Target, a bacterial molybdenum cofactor carrier protein: MPRGKVKIVSGGQTGVDRAALHAAREVGLAIGGWCPKGRLAEDGVIPPDLPLQETDSEDYAVRTEKNVLDSDGTLVISEGPLQGGTELTVKLALRHGKPLTVVNIASPPDVAALTRWVRDHGIRVLNVAGPRESSRPGIYAAARRYLREVFRRLSETPKE
Starting binder, a nanobody: QVQLQESGGGLVQAGESLRLSCAASGGTSNILIMGWFRQAPGKEREFVASIIWVVDIKYAMDFVKGRFTISRDNSKNTLYLQMNSLKPEDTAVYYCAAGLYVSRTPSEDTYQYWGQGTQVTVSS

A model of the two together, with the target as the first chain:
């Protein structure tokens, strides 16, 4: 696309993963990502309208690494200490030398600062990760709200 | 606005130790990485060591490995650099830095906030 729109990818899990895909689609950004074999998530089979590719493995860790590797950078949304798949995502991004930022959703950075980070690092495919809904109840709604504003700004032509 | 204040520098003899501290204040909730840089007179500022604040993963340059240890105290928002077996070539102003993200390679561009520096002088 002539405007360099960003594609948003995630693992399709409840919580932050799902919020990212929904927020991105709402504002017209392309979406995708890797999910486990069988389209596994804690709430069952990931809805087929989400255009995710399956890995050969049911192991969440396999698709987590693929999403880090197949993206230009990773945004982690969190609240509280990093655990489980979210912690793994951070470690994989560091291991592979990929751009990484971690947002505390309880006190998130200004939307302009985050969009500047994406643009300054030439991120065309942004991987988004964070806790599943059961681990942090309410995280889906909070993440979707914040991410909708971020992604709306990323879908616009840079003004300054 | 994150503010960083270094302390613990001074004059020591070769072979001795120093511990540098860096207190972070202000809007610290999104700090991802903190680190130490140093600048000797007439030289470019160089990376020494860093810690990924949220996962306690540490990086250090080869020239200080085994001698310098980076650590943190989350309850005080304080970064430390324990410097053992100091050599005259370690003489420099040491800067604390904090960043909101990690790039593909460690560089000064990763860090958005900087302290004023603390002098370390190692005499032979």
């Amino acid at each position: 696309m002539p405007r360099g729109k960003v594609k948003i990818v995630s693992g399709g899990q409840t919580g932050v993963d799902r919020a990212a895909l929904h927020a991105a689609r709402e504002v017209g950004l392309a979406i995708g990502g890797w999910c486990p074999k069988g389209r596994l998530a804690e709430d069952g089979v990931i809805p087929p309208d989400l255009p995710l590719q399956e890995t050969d493995s049911e192991d969440y860790a396999v698709r987590t690494e693929k999403n880090v590797l197949d993206s230009d950078g990773t945004l982690v949304i969190s609240e509280g200490p990093l655990q489980g798949g979210t912690e793994l995502t951070v470690k994989l991004a560091l291991r592979h030398g990929k751009p990484l930022t971690v947002v505390n959703i309880a006190s998130p950075p200004d939307v302009a600062a985050l969009t500047r980070w994406v643009r300054d690092h030439g991120i065309r495919v942004l991987n988004v990760a964070g806790p599943r809904e059961s681990s942090r109840p309410g995280i889906y709604a909070a993440a979707r709200r914040y991410l909708r504003e971020v992604f709306r700004r990323l879908s616009e032509t840079p003004k300054e | 606005q994150v503010q960083l204040q270094e302390s613990g520098g001074g004059l020591v003899q070769a072979g001795e130790s120093l511990r540098l501290s860096c207190a972070a204040s202000g809007g610290t909730s999104n700090i991802l990485i903190m680190g130490w840089f140093r600048q000797a007179p007439g030289k470019e500022r160089e990376f020494v060591a860093s810690i990924i604040w949220v996962v306690d993963i540490k990086y250090a340059m080869d020239f200080v490995k085994g001698r310098f240890t980076i650590s943190r105290d989350n309850s005080k928002n304080t970064l430390y650099l324990q410097m053992n077996s100091l050599k005259p070539e370690d003489t420099a102003v040491y800067y604390c830095a904090a960043g909101l993200y990690v790039s593909r390679t460690p560089s000064e561009d990763t860090y958005q906030y900087w302290g004023q520096g603390t002098q370390v002088t190692v005499s032979s």

Proteins of this family bind the molybdenum cofactor, which certain enzymes need in order to work. No binding was measured here: the structures and the outcomes of the substitutions both came from a structure prediction model. Residues were numbered sequentially along each chain, not by an antibody scheme, and because some labels, such as L100 and V102, occurred in both chains, the text says which chain is meant.

The site on the target was mostly greasy, with polar spots at its edges. Its middle was a strand, L100 to N104, with exposed backbone. Beside it ran a helix carrying V90, K91 and L94, with L82 close by. On another side lay W117 and H121, and loops holding P99 and S107 bordered the patch. In the starting model, the nanobody's three binding loops shared this surface. Loop 1 used S29, N30 and L32 near S107 and the strand. Loop 2 set I52, V54, V55 and I57 against the helix side. Loop 3 used L100 through R104 along the strand and toward W117 and H121. Each trial below was built on the running best, which at first was the starting design.

Trial 1 combined I33E in loop 1 with T110E in loop 3. Neither I33 nor T110 had a steady contact with the target. The pair came out behind in the prediction, so the starting design remained the running best. Neither glutamate was placed with confidence. Both substitutions added a negative charge, and I33E also removed a greasy side chain, which may have been unwelcome, but the contacts did not show which change mattered.

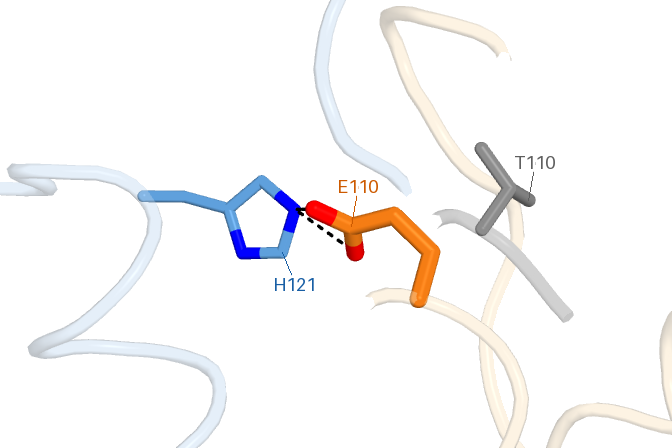
Close-up of T110E, with the old side chain in gray, the new one in orange and target residue H121 in blue. These views use one predicted model apiece and draw its polar contacts as dashes; the description keeps to bonds found in a majority of the models.

Trial 2 paired S29A in loop 1 with V55I in loop 2. S29 had hydrogen-bonded to the target's S107, while V55 had rested against V90 on the helix. By the model, the double variant was more likely to bind, and it became the running best. A29 only grazed N104 and S107, so the serine's hydrogen bond was gone, and binder I57 no longer leaned on K91. I55, however, touched both L82 and V90. A slightly larger greasy side chain probably suited this greasy patch, though the pair was never split.

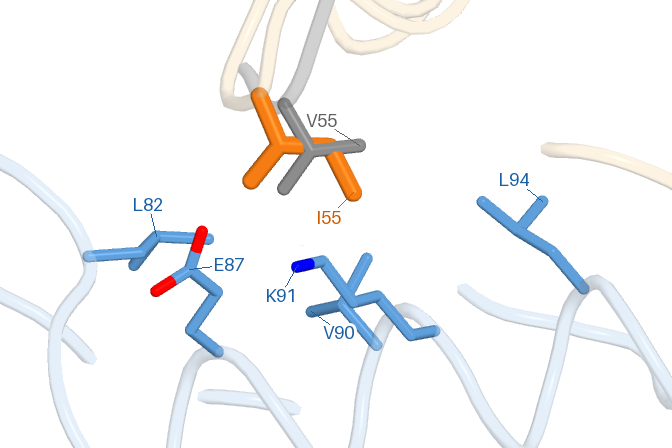
Close-up of V55I, with target residues L82, E87, V90, K91 and L94.

Trial 3 brought S103T and P106S together in loop 3. S103 had made a hydrogen bond to the target's H121, and P106 had no steady contact. The calculation favored this pair, and both substitutions were carried forward. T103 lay only loosely near G97, K98, P99 and H121, S106 still touched nothing steadily, and binder R104 lost its contact with G97. On paper the interface had shrunk, so the listed contacts did not explain the gain.

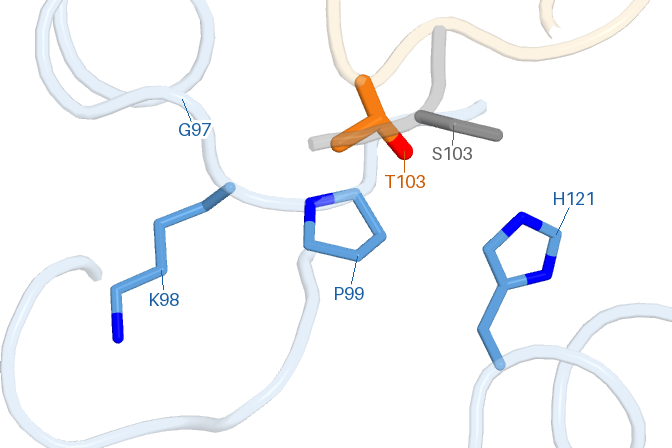
Close-up of S103T, with target residues G97, K98, P99 and H121.

Trial 4 tested I52W in loop 2 alongside T103V in loop 3. I52 had been seated against the target's L94, and T103 had made only the loose approach just described. The variant was inferior by the score, and by a large margin, so the running best was unchanged. The model could not settle either new side chain. Tryptophan is much bulkier than isoleucine and may not have fitted beside L94, but T103V could have contributed.

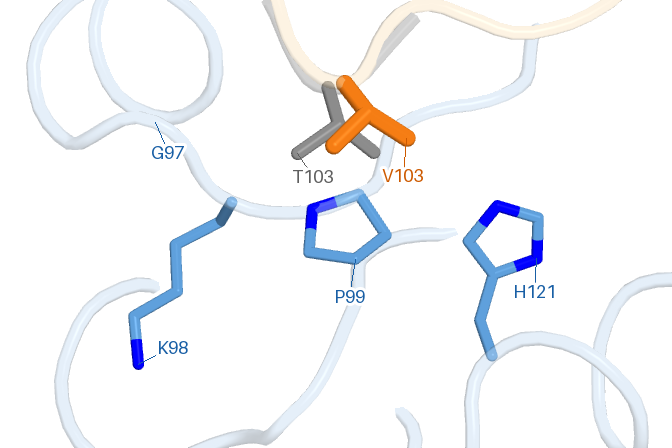
Close-up of T103V, laid onto the earlier design's pose, with target residues G97, K98, P99 and H121.

Trial 5 joined L100M to T103I, both in loop 3. The binder's L100 had contributed a hydrogen bond from its own backbone to the target's T101, and T103 again had only light contact. This combination came out behind in the prediction, and the running best stood. M100 kept the backbone hydrogen bond, and I103 gained a firm contact with H121. That extra greasy contact evidently did not make up for whatever was lost, and the contacts did not reveal what that was.

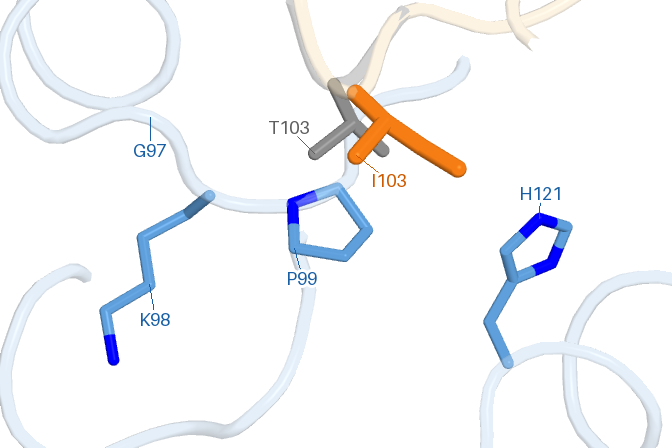
Close-up of T103I, with target residues G97, K98, P99 and H121.

Trial 6 set I52W beside V102F. I52 had its place against L94. The binder's V102 also touched L94, and its backbone was hydrogen-bonded to the backbone of the target's L100. The calculation strongly disfavored the pair, which was not kept. W52 reached both L94 and the target's L100, F102 held on to both of V102's contacts, and T103 now touched H121, but binder L32 lost its hold on the target's L100. Two larger aromatic side chains may have crowded the site, and the trial could not apportion the blame.

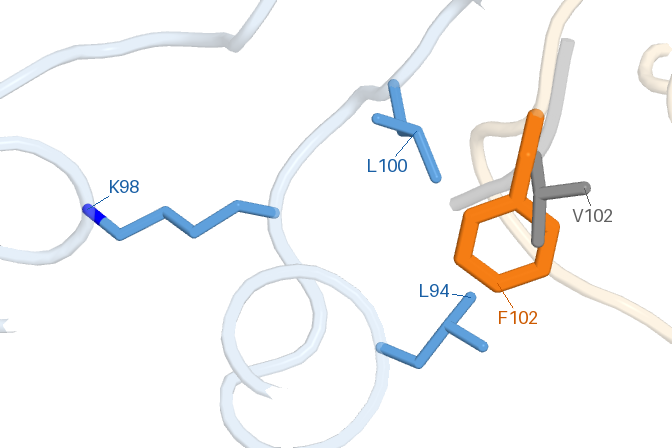
Close-up of V102F, with target residues L94, K98 and L100.

Trial 7 was a single substitution, L100H. The contact at stake was the backbone hydrogen bond from the binder's L100 to the target's T101. By the score, the variant was level with the running best, which therefore stayed in place. H100 made the same hydrogen bond. Since that contact came from the backbone, the swap of a greasy side chain for a polar one may have mattered little.

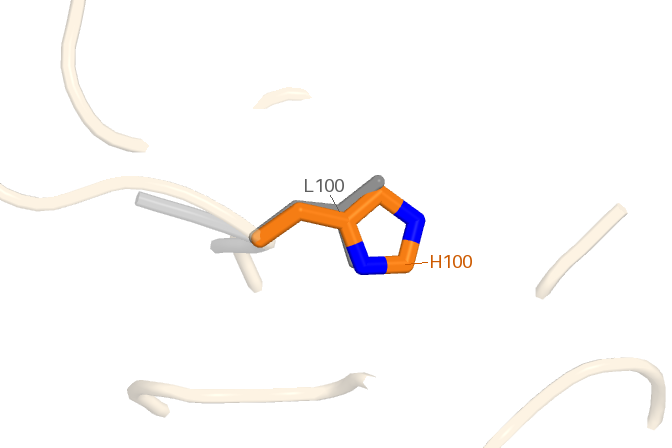
Close-up of L100H, where no target residue is close enough to be drawn.

Trial 8 changed one loop 3 residue, T105P. T105 had no steady contact with the target. The variant was superior by the score and became the new running best. P105 had no steady contact either, so the gain, though it belonged to this substitution alone, had no explanation in the interface.

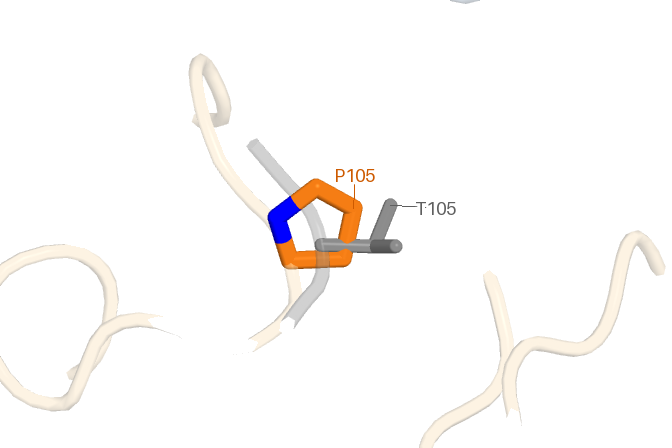
Close-up of T105P, where no target residue is close enough to be drawn.

Trial 9 made the single loop 1 substitution N30L. The side chain of N30 had hydrogen-bonded to the target's backbone at N104 and S107 while also resting on P109. By the model, the variant was far less likely to bind, and N30 was retained. L30 still rested on P109 but made neither hydrogen bond. Elsewhere, binder I57 picked up K91 and binder L32 let go of the target's L100. Leucine's side chain cannot hydrogen-bond, which probably accounts for much of the drop.

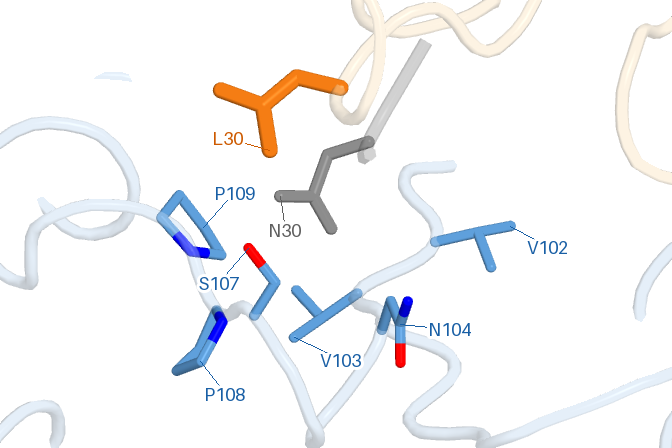
Close-up of N30L, with target residues V102, V103, N104, S107, P108 and P109.

Trial 10 put I52F together with Y101V. I52 had its usual contact with L94. Y101 in loop 3 had lain against T101 and W117, and its side chain had hydrogen-bonded to the backbone of A113. The pair fell far behind in the prediction and was dropped. Neither new side chain had a trustworthy position. Valine is small, not aromatic and unable to replace the tyrosine's hydrogen bond, a likely handicap, although I52F was changed at the same time.

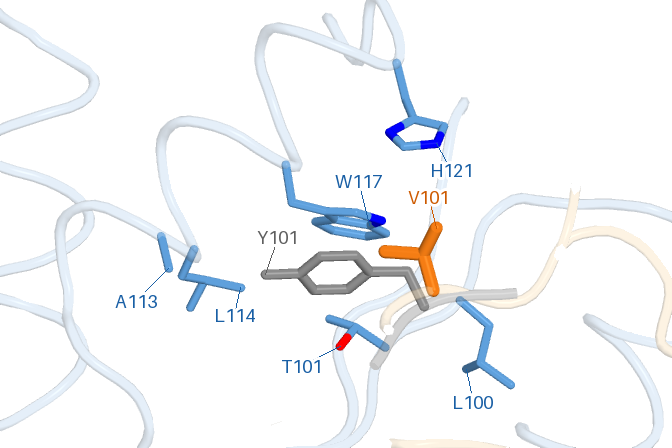
Close-up of Y101V, with target residues L100, T101, A113, L114, W117 and H121.

Trial 11 coupled I52F with Y59F, both in loop 2. I52 had touched L94 firmly, and Y59 had only brushed it. The score put this variant far below the running best, which was left as it was. F52 still met L94, and F59 brushed it as before. With the contacts unchanged, the interface did not explain the loss; the larger, aromatic ring at position 52 may have been a poor fit.

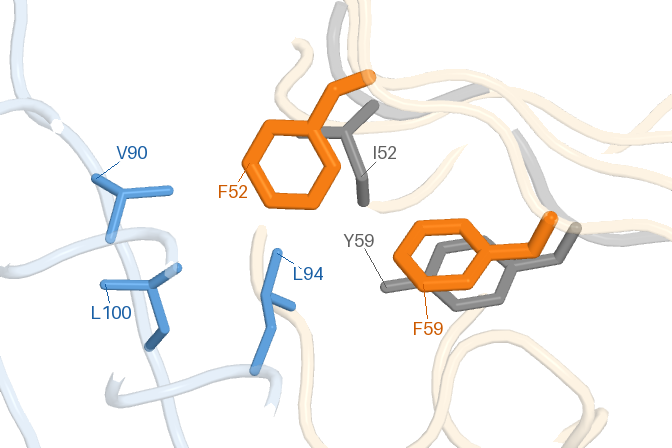
Close-up of I52F and Y59F, with target residues V90, L94 and L100.

Trial 12 was L32M in loop 1. The binder's L32 had nestled against L100, T101 and V102 of the target strand. The calculation disfavored this lone substitution heavily, and L32 was kept. M32 still touched L100 and V102 but no longer T101. Both side chains are greasy, so polarity was probably not the issue; the strand may simply have suited leucine's shape better.

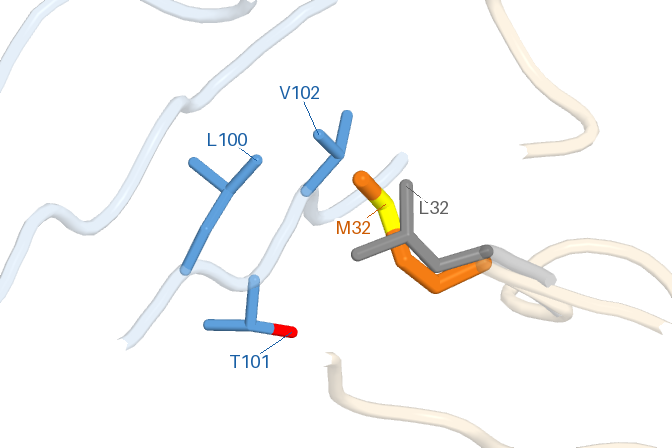
Close-up of L32M, with target residues L100, T101 and V102.

Trial 13 combined N30H with V102D. N30 had supplied the two hydrogen bonds to the backbone of N104 and S107 and the contact with P109, and the binder's V102 had its contact with L94 and its backbone pairing with the target's L100. The double variant was much less likely to bind, by the model, and was not adopted. H30 kept a hydrogen bond to S107's backbone, and touched that residue, but lost N104 and P109. D102 turned up against W117 and H121, hydrogen-bonding to the latter, and V102's former contacts disappeared. Nearby, I57 gained L94, while Y101 exchanged its contact with T101 for a backbone hydrogen bond there and also met P109. Binder L32 lost the target's L100, and binder L100 lost its hydrogen bond to T101. A charged aspartate was probably ill suited to the greasy surface at L94, but N30H may have shared in the loss.

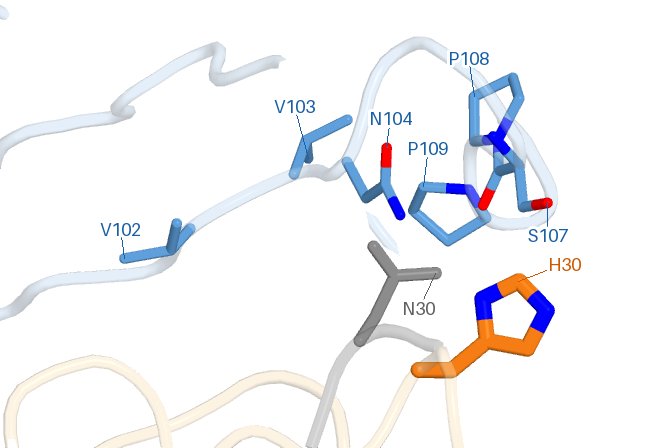
Close-up of N30H, with target residues V102, V103, N104, S107, P108 and P109.

Trial 14 tried L100T with V102Y in loop 3. The binder's L100 had its backbone hydrogen bond to T101, and V102 had its greasy contact with L94 and its backbone pairing with the target's L100. The pair came out far behind in the prediction, leaving the running best untouched. All of those contacts survived, while I55 moved from L82 to L94. Tyrosine's greater bulk may have disturbed the neighboring loop, though the trial did not separate it from L100T.

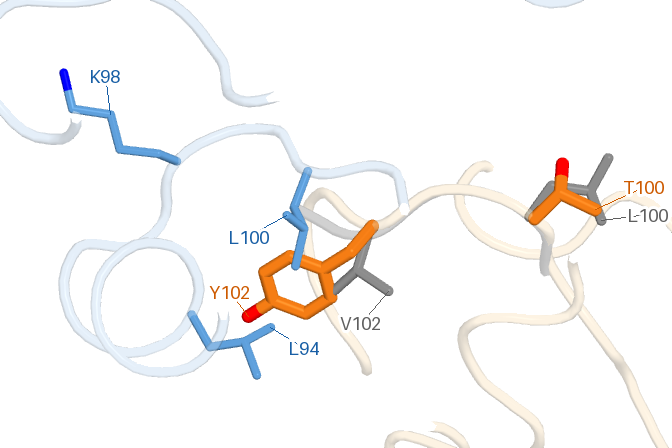
Close-up of V102Y and L100T, with target residues L94, K98 and L100.

Trial 15 was the single substitution N30D. N30 still held the backbone of N104 and S107 and rested on P109. The variant was inferior by the score, again by a wide margin, and N30 stayed. The model gave D30 no reliable position. Aspartate is close to asparagine in size but negatively charged, so the charge was probably the problem.

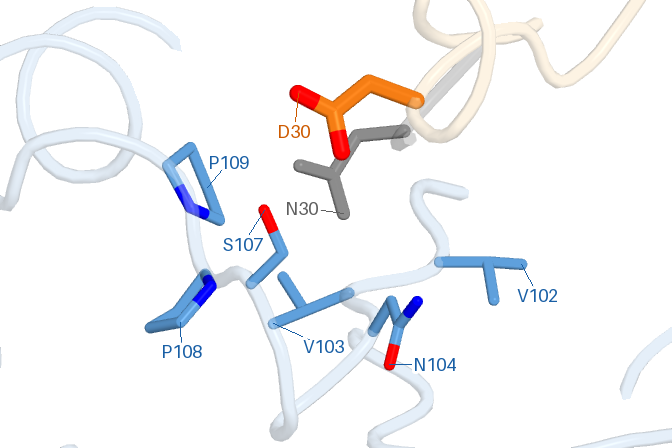
Close-up of N30D, with target residues V102, V103, N104, S107, P108 and P109.

The best design overall was therefore the one reached in trial 8, carrying S29A, V55I, S103T, T105P and P106S. It was predicted to be far better than the starting design, with a confidently modelled interface.

Final binder: QVQLQESGGGLVQAGESLRLSCAASGGTANILIMGWFRQAPGKEREFVASIIWVIDIKYAMDFVKGRFTISRDNSKNTLYLQMNSLKPEDTAVYYCAAGLYVTRPSSEDTYQYWGQGTQVTVSS

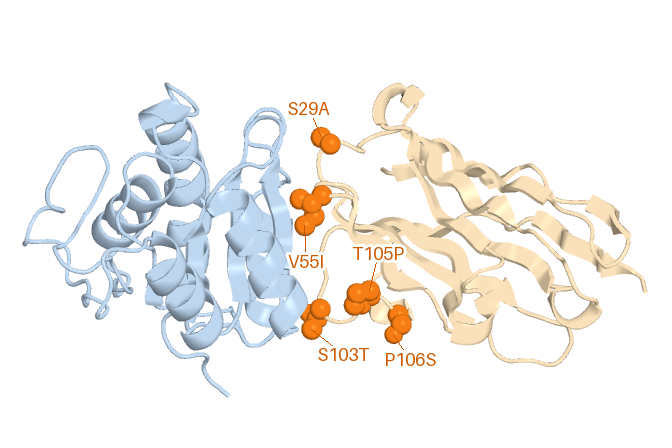
The whole final complex, with the target in pale blue, the binder in pale orange and the side chains that differ from the start as orange spheres.

For this target, the predictions favored a greasy center with a few well-placed polar contacts. At position 30 they favored asparagine, whose side chain hydrogen-bonded to the backbone of N104 and S107; leucine and aspartate each failed badly alone, and histidine did so alongside V102D. At position 32 they favored leucine against the strand, since even methionine cost a great deal.

In loop 2, isoleucine at 52 was the safest choice beside L94. Tryptophan and phenylalanine there always accompanied large losses, but never without a partner substitution. Isoleucine at 55, touching L82 and V90, arrived in a favored pair, so its own share is unproven.

In loop 3, the predictions favored keeping tyrosine at 101, which offered both an aromatic ring and a hydrogen bond, and a compact greasy valine at 102; the evidence for both came only from paired substitutions. Position 100 worked through its backbone and tolerated histidine, though this does not make every side chain safe there. Threonine at 103 was favored over valine and isoleucine, again only in combinations. Proline at 105 helped by itself without touching the target, a reminder that a list of contacts does not capture everything the model responds to.

What the predictions warned against most clearly was losing the polar side chain at 30 or giving it a negative charge. With less certainty, they also warned against bulky aromatics at 52 and a charge at 102.